Substitutions in a minibinder against an AsnC family regulator

The target is an AsnC family transcriptional regulator from Pseudomonadota: MDKFDQRILALLRKNARLSVTAIAREVNLSRSAVSDRIRQLETSGVITGYHAQVASPQKPVKAFLELFYGESRCEEFAEQMRAFPEIKRCSGISGETDMLVYIEADSMERLIEIRAAIEQYPKMQRVKTHMVMKEWAF

The starting design is a 69-residue minibinder: GIELSPDELQQIAQFAAYFIALVQQYIATARAGNDPQRARNYREEAAERRENLIYLIEMYIAEKRAANQ

Structure prediction before any mutation:
């Protein structure tokens, strides 16, 4: 991966909807060269995907769940977390807590339902919920 | 005077609803009697969420007092 590829990636990270023509002008390559490089970055797995950021029509209930299960089971539980589209991030972490799960749910009832389902998983020892009070963006 | 916004009141209601849900789980688990550690866990978390609710209310009140000065 050369300096042109790195510049193309930086532009796409800021705005994935940039046209090939706009990118070509910025990096001083032909449109075909940029198109070929983007295709190669996609097929090689350097570009893993594209995603839209979509505003919710309602303010979600946001919470972090701490999961305690006592053994290294992060892969097993991470796969089970895929059942819930409200789960936006799942992290195996060091310390007494085994996994930290971030949830955005449309209602308190839905948050409670998800928490209850996770708590009933085999080998799950404890779940603690921390509702978000405030957020700061940096 | 101190007047909380609809959004602030809704968040307080959400925290209160979760506290109540934990109390309900504690009662249900205690009645079943087959998992005393889970019942203790619910009771402990409910106590923490009660304090979080109080803290949230106090935080909003303090912010309103500062804005009114």
């Amino acid at each position: 991966m050369d300096k042109f590829d790195q510049r193309i990636l930086a532009l796409l990270r800021k705005n994935a909807r940039l046209s090939v023509t706009a990118i070509a002008r910025e990096v001083n390559l032909s449109r075909s060269a940029v198109s070929d490089r983007i295709r190669q970055l996609e097929t090689s797995g350097v570009i893993t995907g594209y995603h839209a950021q979509v505003a919710s029509p309602q303010k979600p209930v946001k919470a972090f769940l701490e999961l305690f299960y006592g053994e290294s089971r992060c892969e097993e539980f991470a796969e089970q977390m895929r059942a819930f589209p409200e789960i936006k991030r799942c992290s195996g972490i060091s310390g007494e807590t085994d996994m930290l799960v971030y949830i955005e749910a449309d209602s308190m009832e839905r948050l409670i339902e998800i928490r209850a389902a996770i708590e009933q998983y085999p080998k799950m020892q404890r779940v603690k919920t921390h509702m978000v009070m405030k957020e700061w963006a940096f | 005077g101190i007047e909380l916004s609809p959004d602030e009141l809704q968040q307080i209601a959400q925290f209160a609803a979760y506290f109540i849900a934990l109390v309900q789980q504690y009662i249900a688990t205690a009645r079943a009697g087959n998992d005393p550690q889970r019942a203790r866990n619910y009771r402990e978390e409910a106590a923490e969420r009660r304090e979080n609710l109080i803290y949230l209310i106090e935080m909003y009140i303090a912010e309103k007092r500062a804005a009114n000065q």

The target's site combines a helical face (Met108, Ile112, Arg115, Glu119), a strand from Arg126 to Met131, and the following loop (Val132, Met133, Lys134), along with Lys59 and Val61. Two binder helices lie against it. All structures and binding outcomes here are computed, and none has been measured. Each mutant is made from and compared with the working design, the best so far.

1. Q: The binder's Gln11 hydrogen-bonds to the backbone of target Val132 and Met133, while its Arg38 grazes target Glu119. Is binding up, down or flat after Gln11→Asn and Arg38→Ser? A: Down, by prediction, with no reliable pose. Asparagine may be too short to reach the backbone, but either substitution could be responsible.

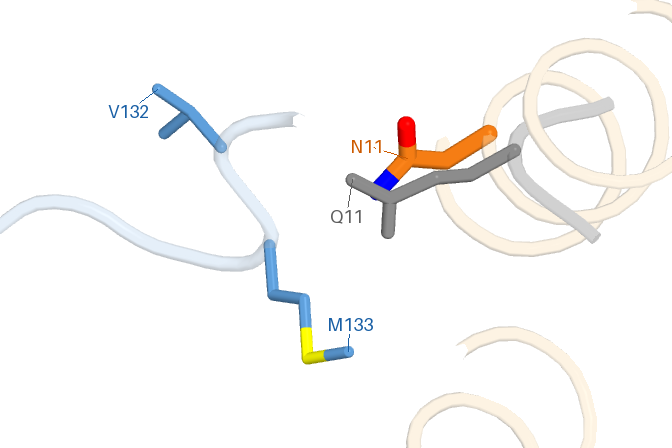
Gln11→Asn beside target Val132 and Met133, with the old side chain gray, the new one orange and target residues blue. Throughout, dashed lines are the polar contacts of just the one model drawn; the text follows the consensus of the predictions, so the two can differ.

2. Q: Binder Asp7 forms a salt bridge with target Lys59, and binder Leu56 rests on target Met133. Is Asp7→Arg with Leu56→Glu likely to gain or lose affinity? A: It is predicted to lose a great deal, and its placement is uncertain. Arginine may repel the lysine, and glutamate may suit the greasy methionine poorly.

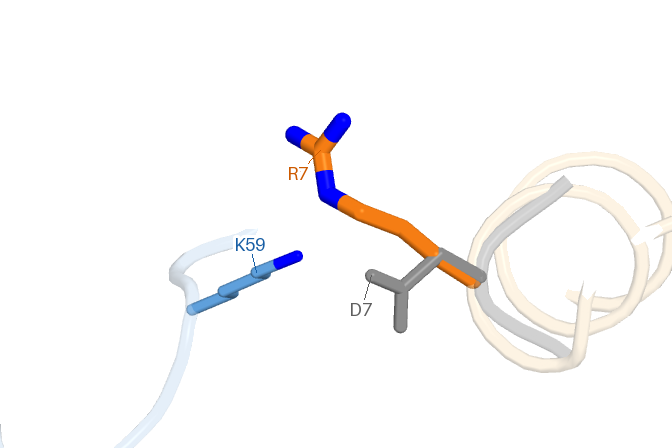
Asp7→Arg near target Lys59, overlaid on the earlier pose.

3. Q: Phe15, in the binder's first helix, lies against target Met131 and Met133. Does Phe15→Leu undermine the working design? A: Yes, predicted binding suffers badly, and no clear pose emerges. Leucine is still hydrophobic, so the methionines probably need the ring's broad face.

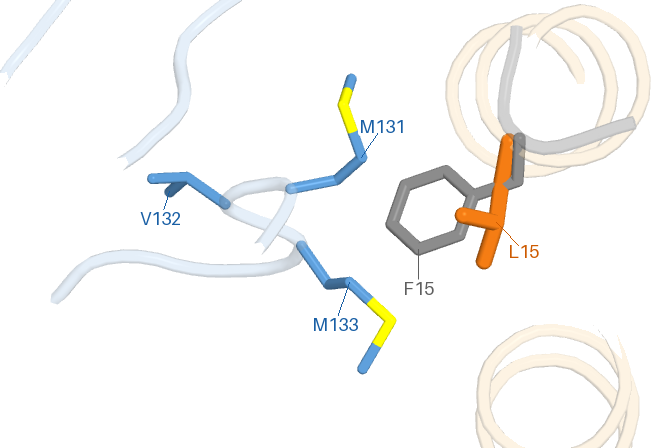
Phe15→Leu beside target Met131 and Met133.

4. Q: Does binding rise when Phe15→Asn replaces that same ring on the two methionines? A: No, the model has it falling steeply, without a dependable pose. A small polar amide presumably supplies neither the bulk nor the nonpolar surface.

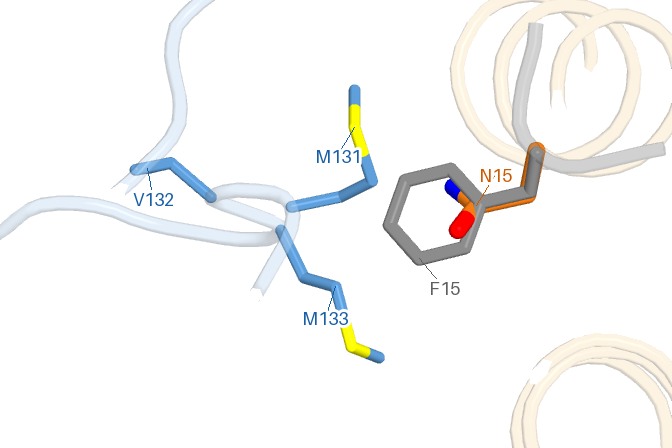
Phe15→Asn beside target Met131 and Met133.

5. Q: On the binder's second helix, Asn41 touches target Arg126 and Asn52 touches target Met133. What do Asn41→Tyr and Asn52→Tyr do to affinity? A: They are predicted to lower it. One or both rings may crowd the interface, though the pose is too uncertain to tell.

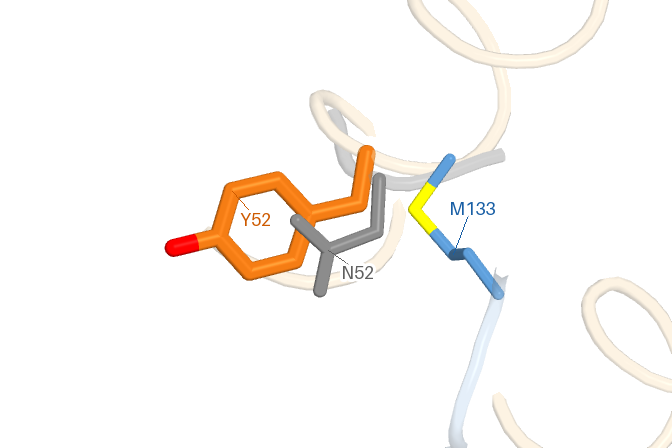
Asn52→Tyr beside target Met133.

6. Q: Binder Glu48 and Glu63 form salt bridges with target Lys128 and Lys134, respectively. Do Glu48→Leu and Glu63→Arg make a poorer binder? A: Yes, a far poorer one is predicted, with no settled pose. Removing both acids and adding a positive charge near lysine is a plausible cause.

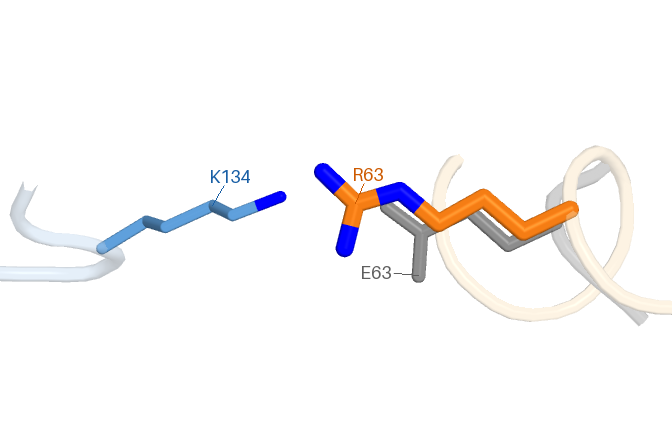
Glu63→Arg beside target Lys134.

7. Q: Binder Glu45 pairs with the target's Arg115, touches its Lys128 and hydrogen-bonds to its Thr129 backbone; binder Glu63 pairs with target Lys134. Which way does binding go after Glu45→Tyr and Glu63→Asp? A: Far down, as computed, and the new contacts are unclear. Tyrosine probably disrupts the polar network, while the shorter aspartate may miss its lysine.

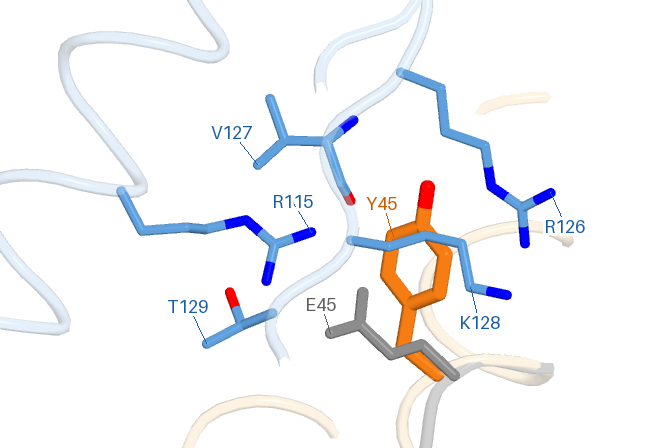
Glu45→Tyr near target Arg115, Lys128 and Thr129, overlaid on the earlier pose.

8. Q: Phe15→Tyr adds a hydroxyl to the binder's ring on target Met131 and Met133. Should we expect a gain or a loss of affinity? A: A loss is predicted, though milder than with leucine or asparagine. The pose is unreliable, but the series suggests that the ring helps and the hydroxyl fits poorly.

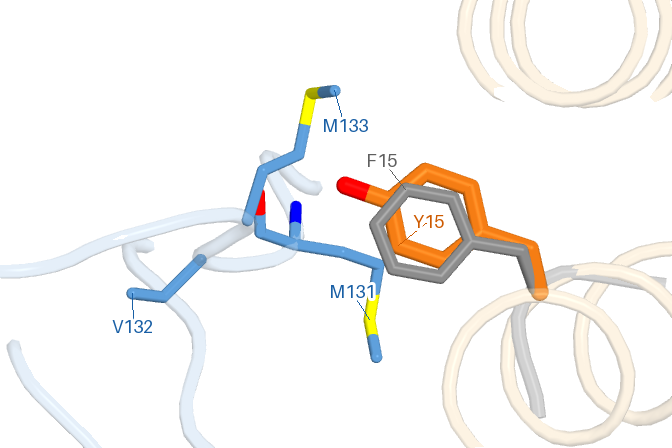
Phe15→Tyr beside target Met131 and Met133.

9. Q: Does Glu48→Trp, replacing only the binder's salt-bridge partner for target Lys128, undermine binding? A: Yes, severely in the model, which finds no convincing pose. Lost charge, added bulk or both could explain it.

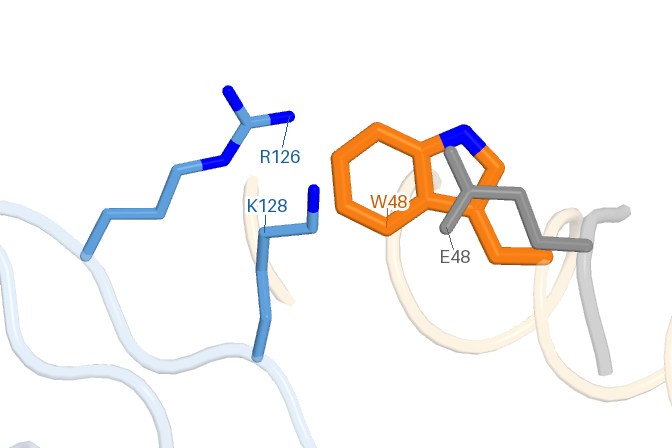
Glu48→Trp beside target Arg126 and Lys128.

10. Q: Ala21, in the binder's first helix, touches target Ile112. Does binding rise after Ala21→Tyr? A: Yes, predicted binding rises greatly, and this mutant becomes the working design. Tyr21 keeps the Ile112 contact, and binder Tyr18 now also leans on target Arg115. The ring probably covers hydrophobic surface that a methyl group leaves open.

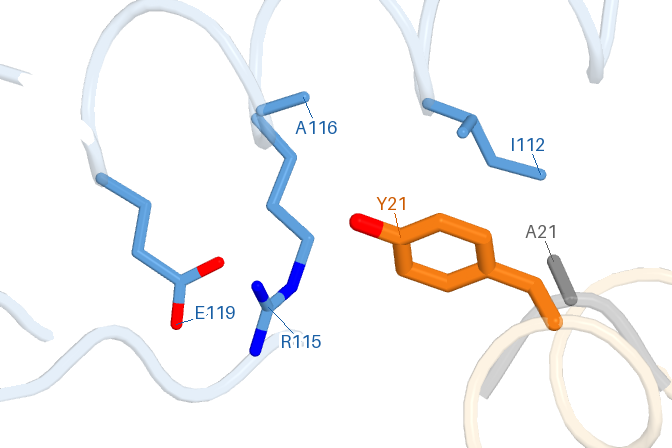
Ala21→Tyr beside target Ile112 and Arg115.

11. Q: What happens to affinity when Glu48→Met and Glu63→Gln neutralize the binder's partners for target Lys128 and Lys134? A: Computed affinity drops. Both new side chains only brush their lysines, and binder Asp7 loses its bridge to target Lys59. Charge pairing seems to matter at one or both positions.

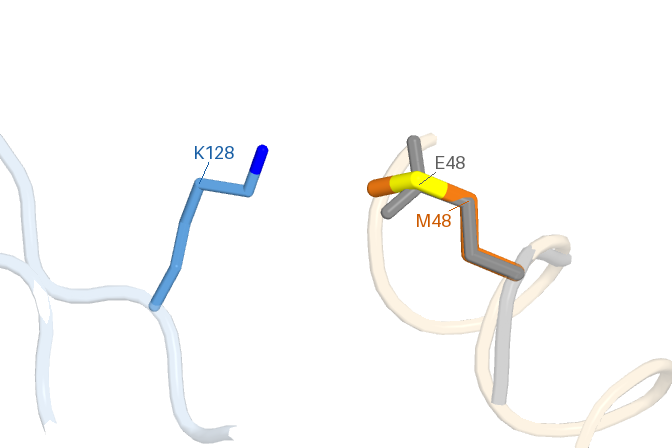
Glu48→Met beside target Lys128.

12. Q: Asp7→Trp replaces the binder's acid paired with target Lys59. Is this a poorer binder? A: No, it is predicted to be about equivalent, and it is not carried forward. Trp7 lies against Lys59, while binder Gln11 loses its hydrogen bond to target Val132. Packing may compensate, or the salt bridge may contribute little.

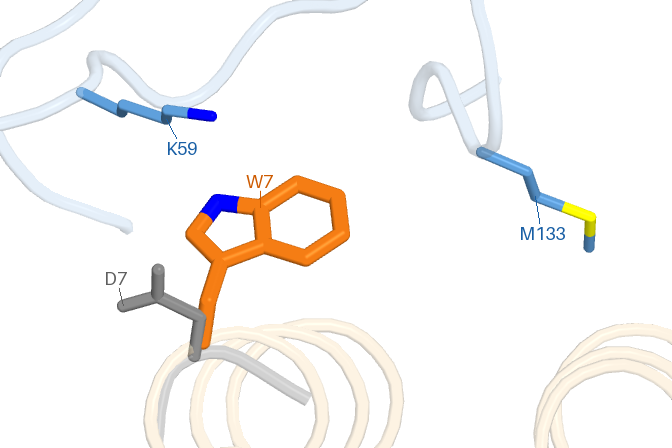
Asp7→Trp beside target Lys59 and Met133.

13. Q: Binder Arg49 hydrogen-bonds to the backbone of target Thr129. Is binding up, down or flat after Arg49→His? A: Flat, by prediction, so the working design stays. Binder His49 meets target Met131 and binder Gln14 reaches target Val61, while binder Tyr18 and Tyr42 lose their packing against target Arg115 and Glu119, respectively. The gains and losses may cancel.

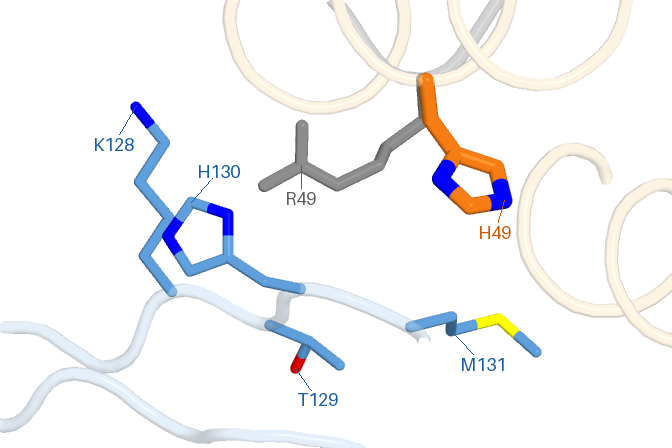
Arg49→His beside target Thr129 and Met131.

14. Q: Binder Glu45 engages target Arg115, Lys128 and Thr129, and binder Leu56 sits on target Met133. Is Glu45→His with Leu56→Trp likely to gain or lose affinity? A: A large loss is expected. His45 keeps contact with Lys128 and Thr129 but lacks the Arg115 salt bridge. Trp56 touches target Met133 and Lys134, and binder Tyr60 hydrogen-bonds to the Met133 backbone, yet binder Asn52 and Tyr55 leave that methionine. Lost charge or crowding could be responsible.

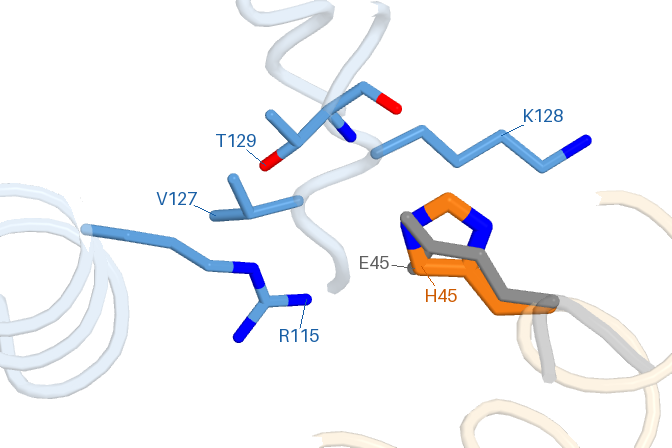
Glu45→His beside target Arg115, Lys128 and Thr129.

15. Q: Binder Gln14 rests on target Met108, and binder Tyr55 on target Met133. Do Gln14→Asn and Tyr55→Glu undermine what the working design does well? A: No, they improve its predicted binding, and both are carried forward. Each keeps its partner, while binder Asn52 loses contact with Met133. These contacts do not explain the gain, and neither substitution can be credited alone.

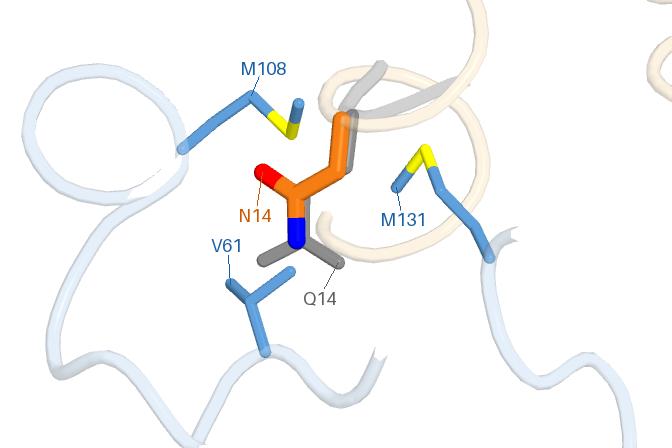
Gln14→Asn beside target Val61, Met108 and Met131.

16. Q: Binder Ala17 scarcely reaches target Met108 and Ile112, and binder Asn41 touches target Arg126. Does binding rise after Ala17→Gln and Asn41→Asp? A: No, modelled binding stays flat, and neither is kept. Gln17 meets Met108, Asp41 adds a salt bridge and a backbone hydrogen bond with Arg126, and binder Tyr18 contacts Ile112. The new polar bonds may only repay the cost of shedding water.

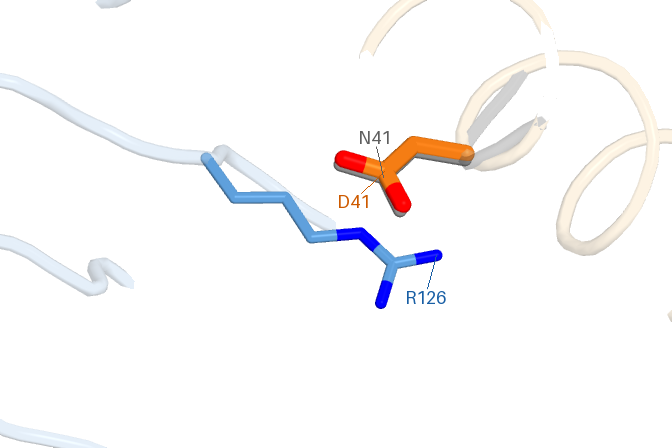
Asn41→Asp beside target Arg126.

17. Q: Binder Leu56 makes a nonpolar contact with target Met133. What does Leu56→Lys do to affinity? A: It sharply lowers predicted affinity. Lys56 still touches Met133 and hydrogen-bonds to its backbone, but binder Gln11 loses its bond to target Val132. Partly burying a charge is probably costly, consistent with the earlier mutant carrying glutamate here.

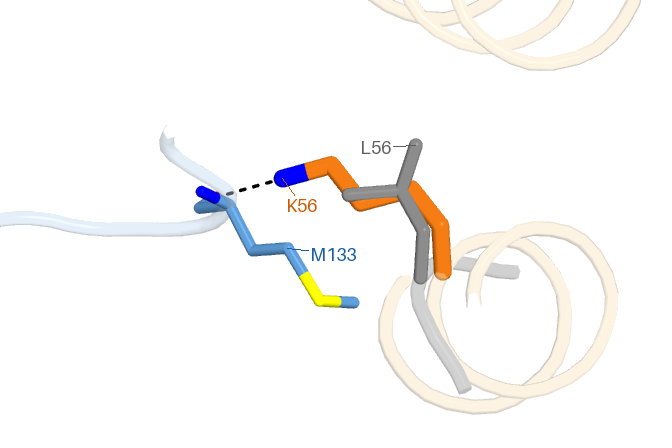
Leu56→Lys beside target Met133.

18. Q: Binder Asn14 touches target Met108. Binder Tyr18 nestles among target Met108, Arg115, Thr129 and Met131, hydrogen-bonding to the arginine and threonine. Do Asn14→Val and Tyr18→Phe make a poorer binder? A: Yes, far poorer by prediction. The pose shifts, Val14 only skims Met131, and Phe18 holds no consistent contact. The tyrosine hydroxyl probably anchors the helix, though valine may share the blame.

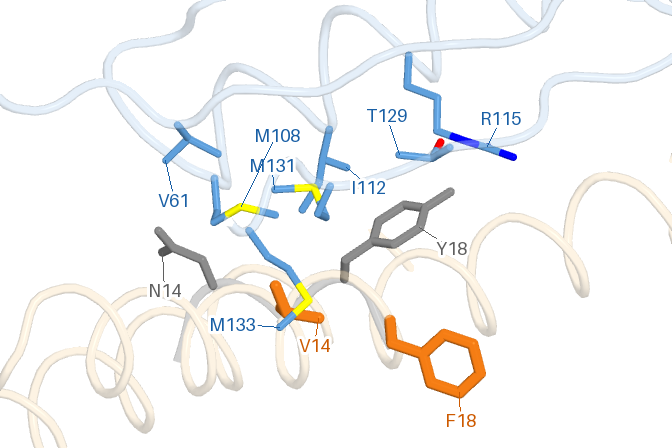
Tyr18→Phe and Asn14→Val near target Met108, Arg115, Thr129 and Met131.

19. Q: Binder Tyr21 now lies against target Ile112 and Arg115, while binder Glu44 hardly meets target Arg126. Where does binding go after Tyr21→Gln and Glu44→Arg? A: Far down, in the prediction. Gln21 retains only Ile112, and Arg44 brings a positive charge close to Arg126. Reduced packing and repulsion may both contribute.

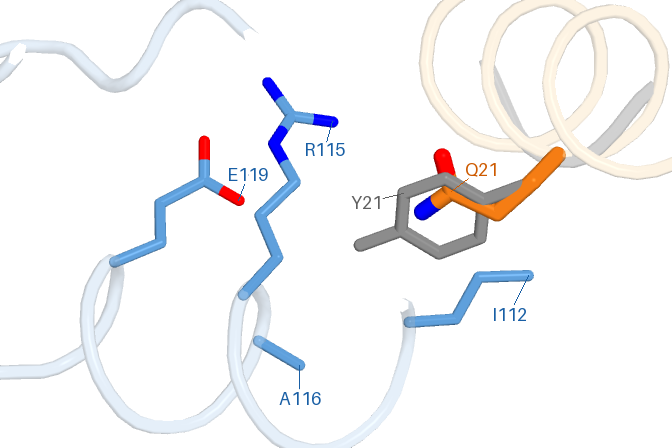
Tyr21→Gln beside target Ile112 and Arg115.

The best design overall is mutant 15, which carries Gln14→Asn, Ala21→Tyr and Tyr55→Glu and is predicted to bind far better than the start, with a confidently modelled interface: GIELSPDELQQIANFAAYFIYLVQQYIATARAGNDPQRARNYREEAAERRENLIELIEMYIAEKRAANQ

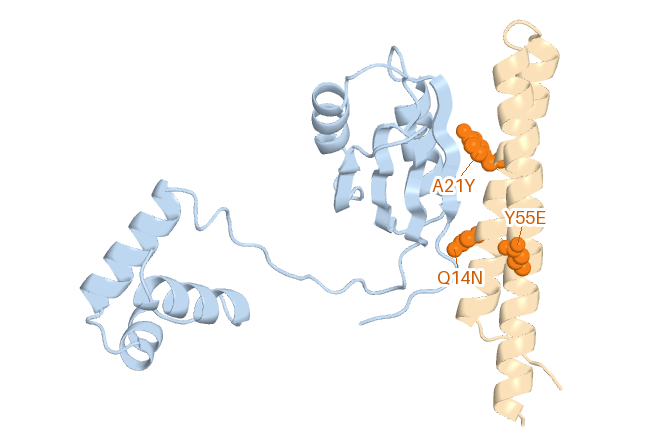
The final complex, with the target pale blue, the binder pale orange and side chains that differ from the start as orange spheres.

What does this target want from a binder? On the binder's first helix, the predictions favor three aromatic residues: Phe15 against target Met131 and Met133, Tyr21 over target Ile112 and Arg115, and probably Tyr18, with its hydroxyl bonded to target Arg115 and Thr129. On the second helix, they favor nonpolar Leu56 on target Met133, and glutamates at 45, 48 and 63 facing target Arg115, Lys128 and Lys134, although of these acids only Glu48 is tested alone. Binder Asn14 and Glu55 are favored as a pair, while positions 7 and 49, and 17 with 41, tolerate some change. The predictions argue against replacing Phe15, putting a charge at 56, removing those three acids, or setting positive side chains opposite the target's lysines and arginines.